Q: The target is a cytochrome c domain-containing protein: MRVRPPSRPAGRLAAAGLLLALWPALAQAGDPQAGKRKAGQCQTCHGMDGVAKIPQAPNLAGQQELYLKKALTDYKTGARRNEMMSLVAPALSEQDIDDLAAYYSAIPVEVKAPP

The starting minibinder is: SDKDSKENKKNRKEIKKIIKKLKKKRKNASPLRRYFIDSVIDQLVDIRAILKAEDAGDGKKVQKLKKEFEEEHGGDAKAMVKTMIKVGKRLAKQ

This is the structural model for those sequences.
């Protein structure tokens, strides 16, 4: 008794349809590697690892990407104000904001509850 | 290319002007603003040195200086040129 599996050409059409459905959801994502290359002006206060170097700056490592984009955009437009970020953010392009948010949000963070 | 060389020379001249203005501005700056101004000056000085080495065709020096920039300041000097010039100009105005 020989059992031959059926040929499998038809199963691959379903994967192509799924990828098309996801296209609009990915159009706004930044490039973390481009963000890393641009982060030198951020690191003075926030660190390259997203761990703040001064008490006036928040840590950025692992923060929600959409929050970072909104915060940077708000500093750029003047909807949010801070002595230093209001000087930095207007110099950033929309692409710079996307890339920097992608970089810092992708930094892994391990959380330990206090004893 | 000729476009890249012209842009480098323009940026080097602009950076030199910005550094001069920032050195004047920092004298009366608050401690936090001075801390940031000094960091921007240091980065602009190093960016200008990299652009100068590129214009001189000294590829070995360019590689050395770009590595030192990444170690000291983070990021990629060439990716940051335009943004650092804009930040420097804004600091110098305020």
């Amino acid at each position: 008794m020989r059992v031959r599996p059926p040929s499998r050409p038809a199963g691959r059409l379903a994967a192509a349809g799924l990828l098309l459905a996801l296209w609009p959801a990915l159009a706004q994502a930044g490039d973390p590697q481009a963000g890393k290359r641009k982060a030198g002006q951020c690191q003075t206060c926030h660190g390259m690892d997203g761990v703040a170097k001064i008490p006036q700056a928040p840590n950025l490592a692992g923060q929600q990407e959409l929050y970072l984009k909104k915060a940077l955009t708000d500093y750029k437009t003047g909807a949010r104000r801070n002595e230093m970020m209001s000087l930095v953010a207007p110099a950033l392009s929309e692409q710079d904001i996307d890339d920097l948010a992608a970089y810092y949000s992708a930094i892994p963070v391990e959380v330990k509850a206090p004893p | 290319s000729d476009k890249d060389s012209k842009e480098n020379k323009k940026n080097r001249k602009e950076i030199k002007k910005i550094i001069k203005k920032l050195k004047k501005k920092r004298k009366n700056a608050s401690p936090l603003r001075r801390y940031f101004i000094d960091s921007v000056i240091d980065q602009l000085v190093d960016i200008r040195a990299i652009l100068k080495a590129e214009d001189a065709g000294d590829g070995k020096k360019v590689q050395k200086l770009k590595k030192e920039f990444e170690e000291e300041h983070g990021g990629d000097a060439k990716a940051m040129v335009k943004t650092m010039i804009k930040v420097g100009k804004r600091l110098a105005k305020q």

A: All structures and outcomes here are computed predictions, untested by experiment.

Q: I'm curious whether S30K with R90L leaves the target bound more firmly than the starting design does.

A: No, far less firmly, by prediction. Binder S30, in a loop, only grazes target E83, while R90 on helix 4 hydrogen-bonds to the backbone of target S86 and L87 and rests against L87 and P90. Leucine cannot make those side-chain bonds, but the variant has no reliable placement on the target, and neither change can be blamed alone.

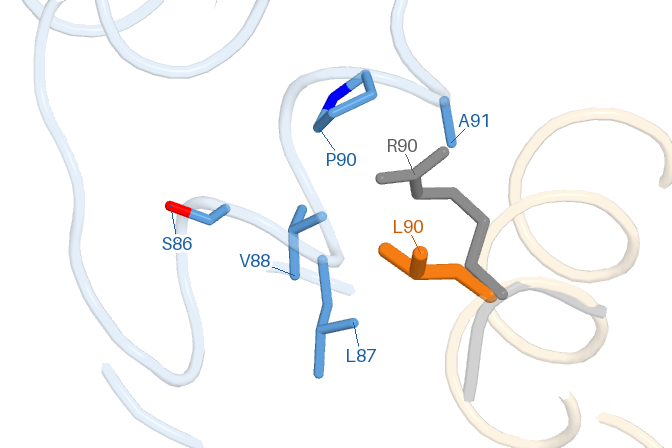
R90L is overlaid on the earlier pose, with the old side chain gray, the new one orange and target S86, L87, V88, P90 and A91 blue. Throughout, dashed lines are the polar contacts of just the one model drawn; a bond that most other predictions lack is treated as absent in the text.

Q: Does H73N hurt binding?

A: Yes, it hurts predicted binding. This helix 3 position hydrogen-bonds to target Q43 through its backbone, and asparagine keeps that bond. The binder's own Q43 even gains a bond to the backbone of target G40, so the contacts don't explain the loss.

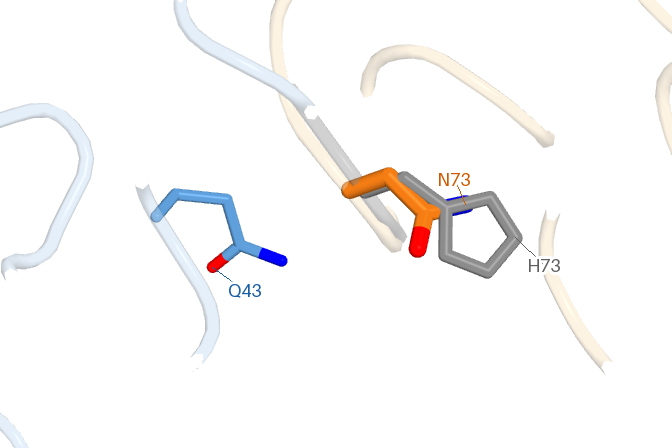
H73N is shown beside target Q43.

Q: Relative to the starting design, is V87A a tighter or a looser binder?

A: Looser, as modelled. Binder V87 on helix 4 brushes target V88 and A91, whereas alanine reaches only A91. Binder R90 also loses its bond to the backbone of target L87. Valine's extra bulk may help fill this nonpolar patch.

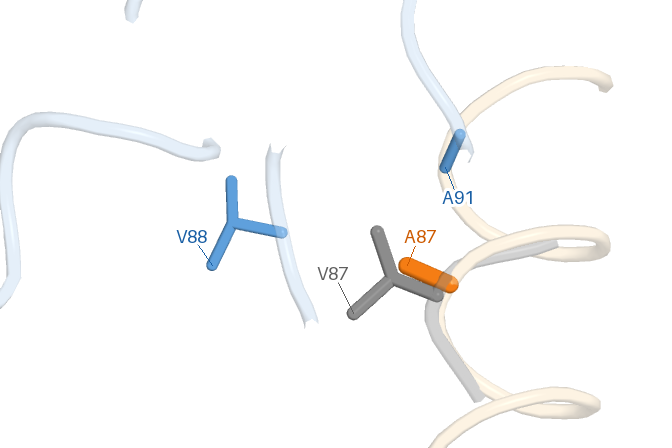
V87A is shown with target V88 and A91.

Q: Would I50T leave the target bound more firmly?

A: Yes, more firmly in the prediction, and it becomes the working design. Neither residue at this helix 2 position makes lasting contact with the target. Elsewhere, binder F36 now lies against target T44, and binder Q43 bonds to the backbone of target G40. The effect is presumably indirect, though that same bond also appears in the weaker H73N and V87A designs.

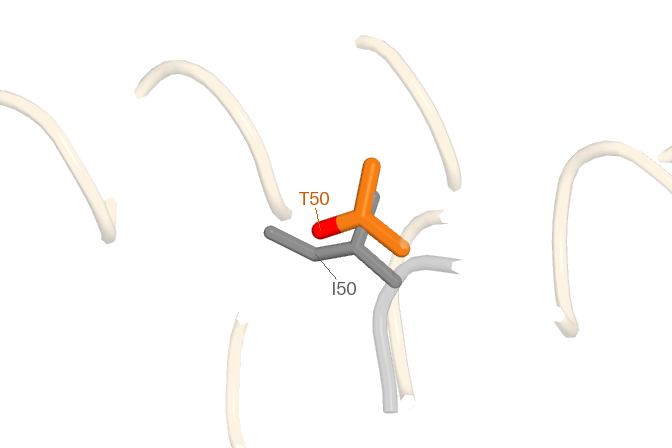
I50T is shown with no target residue near enough to draw.

Q: Does adding G75D and R90V hurt binding?

A: Yes, predicted binding suffers badly, and no dependable bound arrangement emerges. Binder G75 sits in a loop that skims target K36, R37, G40 and M48, where aspartate may not fit. Valine also removes the arginine that bonds to the backbone of target S86 and L87, so the cause is ambiguous.

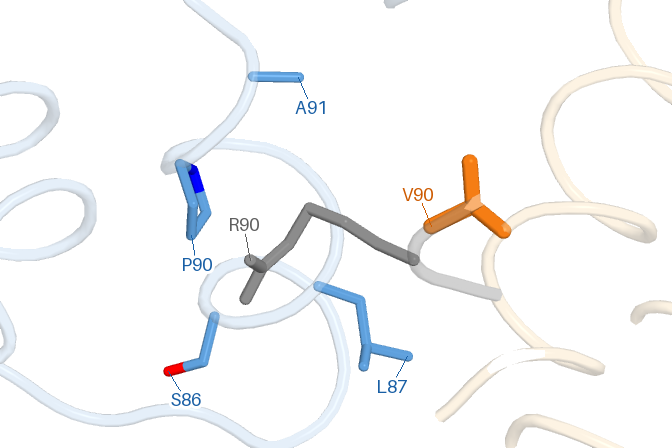
R90V is shown with target S86, L87, P90 and A91.

Q: Is G75E alone tighter or looser than the working design?

A: Far looser, by prediction. Glycine's light contacts with target K36, R37, G40 and M48 give way to a complex that cannot be placed with confidence. An acid might seem suited to the nearby lysine and arginine, but the loop probably needs glycine's small size or backbone freedom.

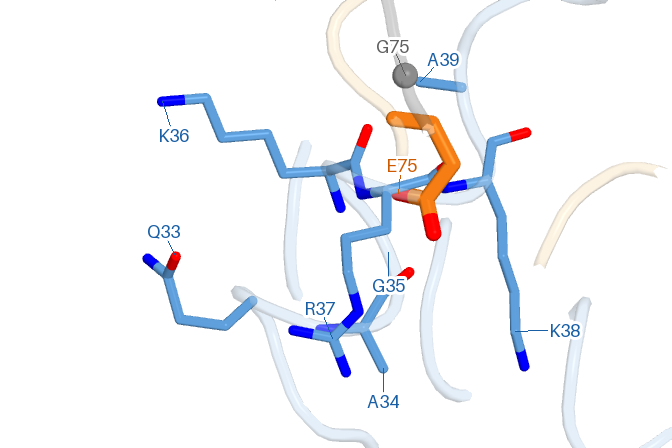
G75E is overlaid on the earlier pose beside target Q33 through A39.

Q: I'd appreciate your insight on R33M with R90Y. Is the target held more firmly?

A: No, it is expected to be held far less firmly. In the working design, R33 on helix 2 lightly meets target E83, M84 and L87, and binder R90 bonds to the target backbone. The changes remove both positive charges, but the variant's position is too uncertain to show which matters.

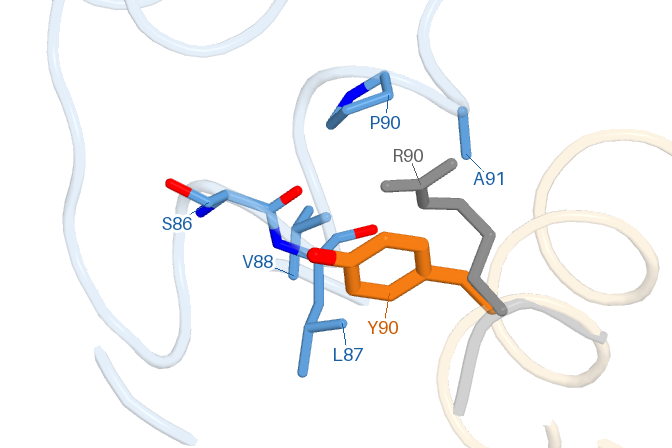
R90Y is overlaid on the earlier pose near target S86, L87, V88, P90 and A91.

Q: Do T83W and K86V hurt binding?

A: Yes, severely, as modelled. On helix 4, binder T83 touches target A91 and hydrogen-bonds to D96. Tryptophan gives up that bond and spreads across target Q41, C42, V88, A91 and L92, while binder V86 keeps lysine's contact with A91. Binder F36 trades target T44 for Q41, and binder A79 leaves target R37. The large ring may shift the binder's seating, though its effect isn't isolated.

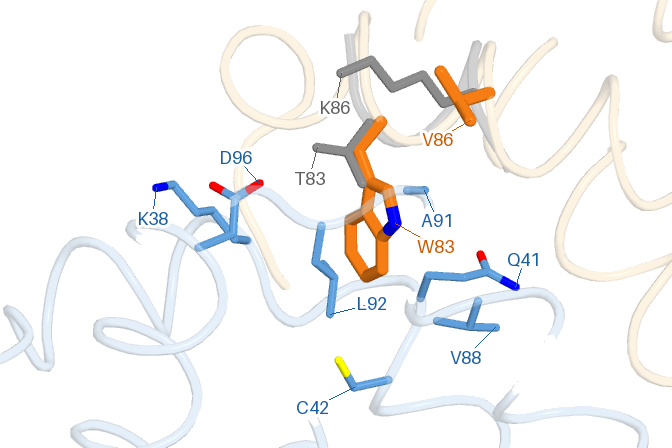
T83W and K86V are shown with target K38, Q41, C42, V88, A91, L92 and D96.

Q: Does M80S give a tighter or a looser binder?

A: A much looser one, by prediction. Binder M80 on helix 4 lies across target K38, G40 and Q41, whereas serine only grazes target R37. A long, flexible, nonpolar side chain seems to cover this surface in a way a short polar one cannot.

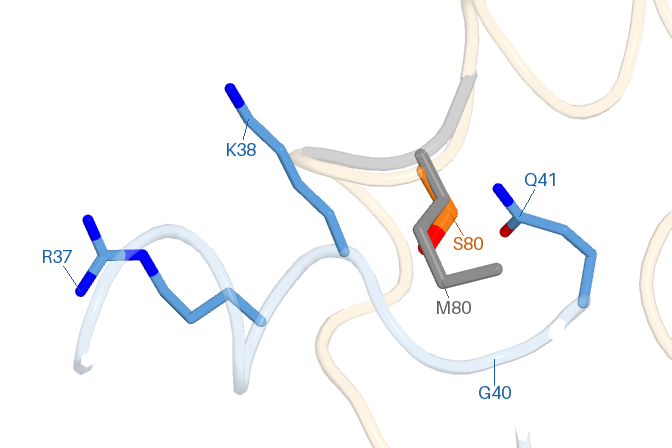
M80S is shown with target R37, K38, G40 and Q41.

Q: I wonder whether G74M with Q94Y holds the target more firmly.

A: No, the computed hold is far weaker. In the binder loop, methionine presses on target M48, which glycine only brushes. At the binder's end, tyrosine keeps glutamine's contact with target L87. Binder A79 and M80 lose contact with target R37 and Q41 respectively, so loop bulk may displace helix 4, although Q94Y could contribute.

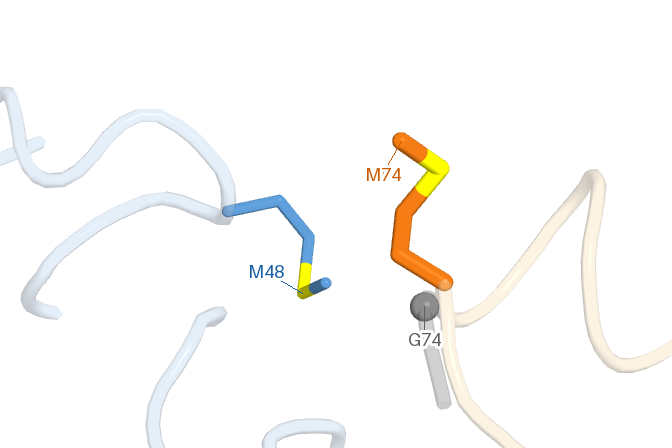
G74M is shown beside target M48.

Q: Does G75S hurt binding?

A: Yes, predicted binding falls sharply. Serine leans on target R37, which glycine merely skims, but binder H73 loses its backbone bond to target Q43 and binder A79 comes off R37. Together with G75E, this suggests that even a small side chain disturbs the loop's fit.

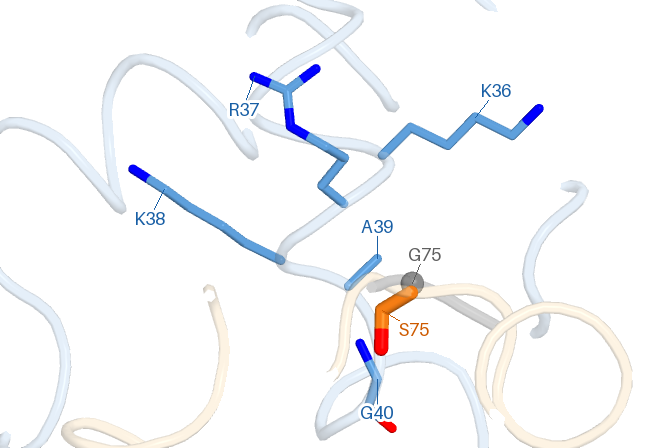
G75S is shown with target K36 through G40.

Q: Relative to the working design, is M84Q with K86E tighter or looser?

A: Tighter, as predicted, and both changes join I50T in the working design. These helix 4 positions keep their partners, with Q84 on target Q41 and E86 on target A91. Binder L32 regains target Q56, while binder F36 loses target T44 and binder R90 loses its bonds to the target backbone. Glutamine may suit its polar neighbour better than methionine does, but the contacts don't clearly explain the gain or assign it to either change.

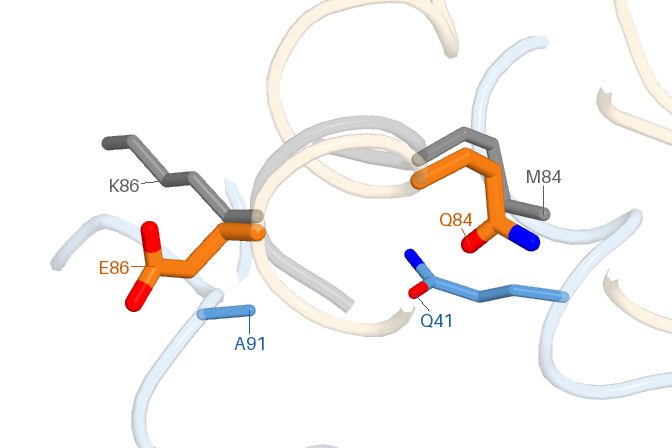
M84Q and K86E are shown with target Q41 and A91.

Q: Would N11Y with F36L leave the target bound more firmly?

A: No, about as firmly in the prediction, so neither is kept. Binder position 11 on helix 1 has no lasting target contact either way. On helix 2, F36 rests on target M84 and V88, and leucine retains only M84, while binder Y35 picks up target C45.

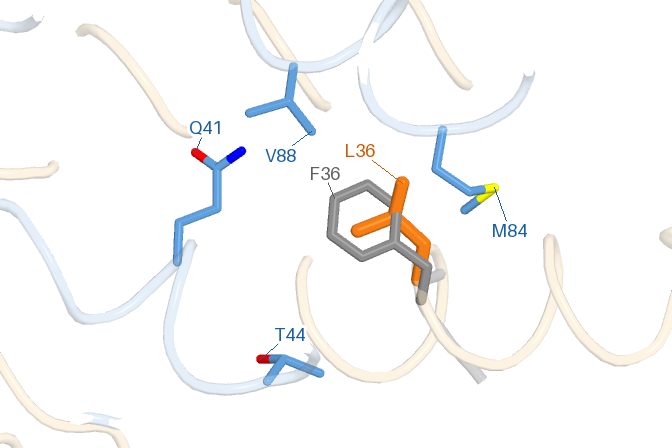
F36L is shown with target Q41, T44, M84 and V88.

Q: Do H73Y and G75A hurt binding?

A: Yes, the predicted loss is large. Binder position 73 loses its backbone bond to target Q43, and tyrosine only brushes target G40, Q43 and M48. Alanine still skims target K36, R37 and G40, with A39 replacing M48. This fits a need for glycine at binder position 75, though tyrosine may share the blame.

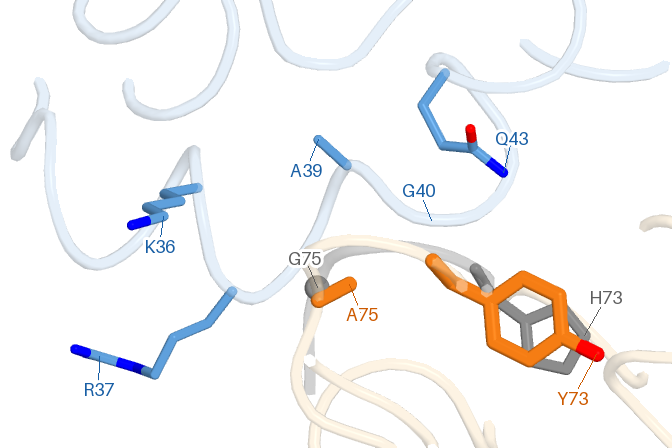
H73Y and G75A are shown with target K36, R37, A39, G40 and Q43.

Q: Is the design with R33L and G74S tighter or looser?

A: Far looser, as modelled. Binder R33 forms a salt bridge with target E83, which leucine exchanges for nonpolar contact with target M84. Serine sits against target M48 more closely than glycine does. The lost charge pair, a crowded loop or both could be responsible.

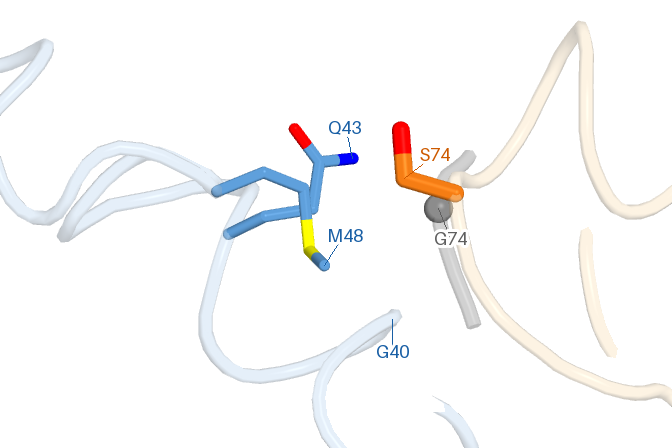
G74S is shown with target G40, Q43 and M48.

Q: I'm curious about S39Q with H73F. Is the target bound more firmly?

A: No, much less firmly, by prediction. Binder S39 on helix 2 both touches and hydrogen-bonds to target T44, and glutamine keeps only the touch. Phenylalanine preserves the backbone bond to target Q43. Serine's short reach may place its hydroxyl well, but replacing binder H73 is also costly in H73N, so either change could matter.

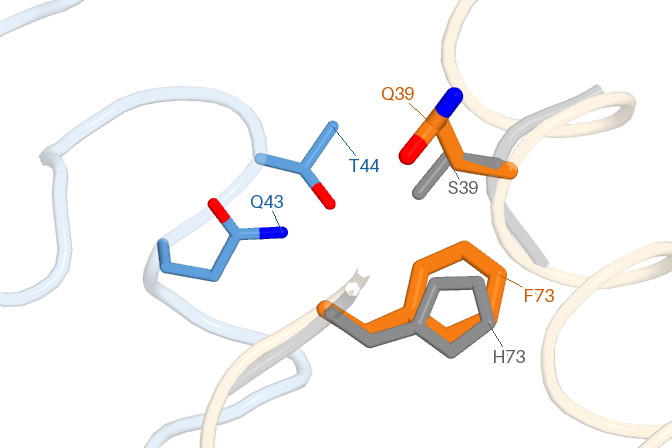
S39Q and H73F are shown with target Q43 and T44.

Q: Does L32P hurt binding?

A: Yes, it is expected to. Binder L32 on helix 2 lies against target Q56 and M84, while proline just grazes M84. Proline has less reach and restricts the backbone, and either could weaken the fit.

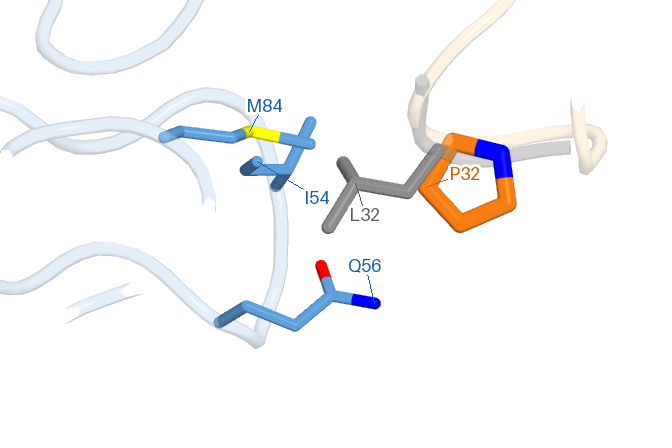
L32P is shown with target I54, Q56 and M84.

Q: Is F36L by itself tighter or looser than the working design?

A: Neither; predicted affinity is about the same, and F36 stays. Leucine again keeps target M84 and gives up V88, while binder Y35 gains target C45. The position appears to accept a smaller hydrophobic side chain without an aromatic ring.

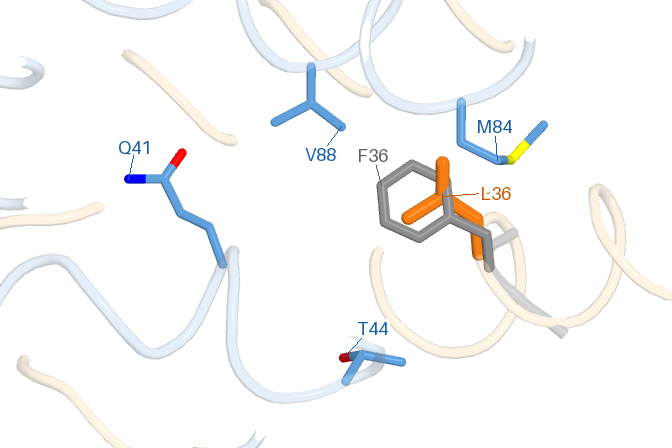
F36L is shown near target Q41, T44, M84 and V88.

Q: Does S5K leave the target bound more firmly?

A: No, about as firmly, as computed, so it is not kept. Neither serine nor lysine makes lasting target contact from this spot on helix 1, which probably explains the indifference.

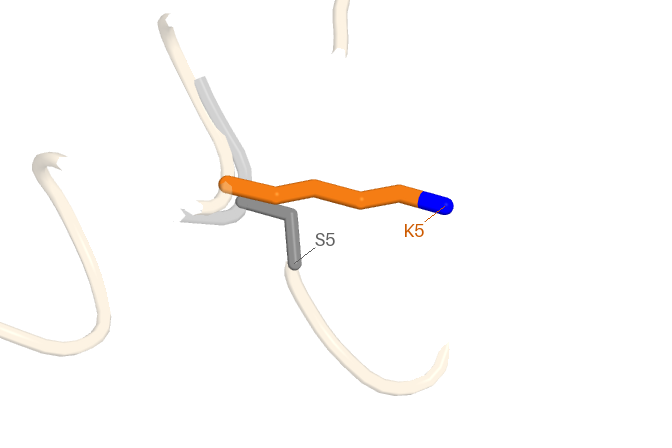
S5K is shown with no target residue close enough to draw.

Q: Which design is best overall?

A: The one carrying I50T, M84Q and K86E, which is predicted to bind far better than the start and has a confidently modelled interface: SDKDSKENKKNRKEIKKIIKKLKKKRKNASPLRRYFIDSVIDQLVDIRATLKAEDAGDGKKVQKLKKEFEEEHGGDAKAMVKTQIEVGKRLAKQ

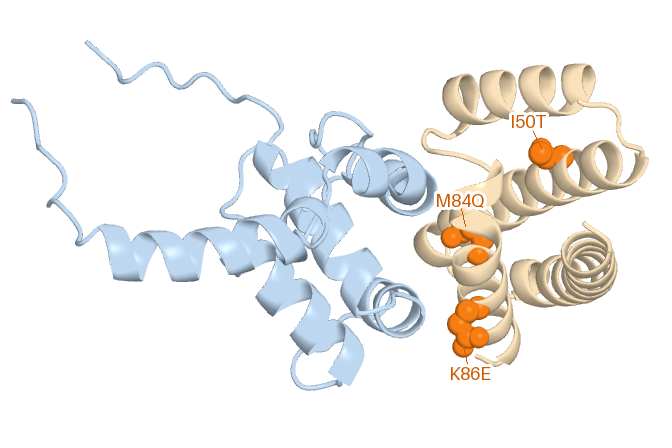
The final complex shows the target in pale blue and the binder in pale orange, with I50T, M84Q and K86E as orange spheres.

Q: What does this target want from a binder?

A: On helix 2, the predictions favor leucine at 32 against target Q56 and M84, and phenylalanine or leucine at 36 against target M84. Polar contacts surround them, with binder R33 pairing with target E83 and binder Y35 and S39 hydrogen-bonding to target T44, though none of those binder residues is changed alone. Away from the interface, threonine is preferred to isoleucine at binder position 50.

Around the binder loop, they favor histidine at 73 and especially glycine at 75, next to the backbone bond between binder D76 and target R37. On helix 4, they favor methionine at 80 across target K38, G40 and Q41, valine over alanine at 87, and Q84 with E86 as a pair facing target Q41 and A91.

They argue against any side chain tried at binder position 75, shrinking M80 or V87, and proline at 32. Keeping binder G74, T83 and R90 also looks prudent, although that evidence comes only from paired changes. Added contact does not ensure better predicted binding, since several designs that gain it in one place lose it in another and fare much worse.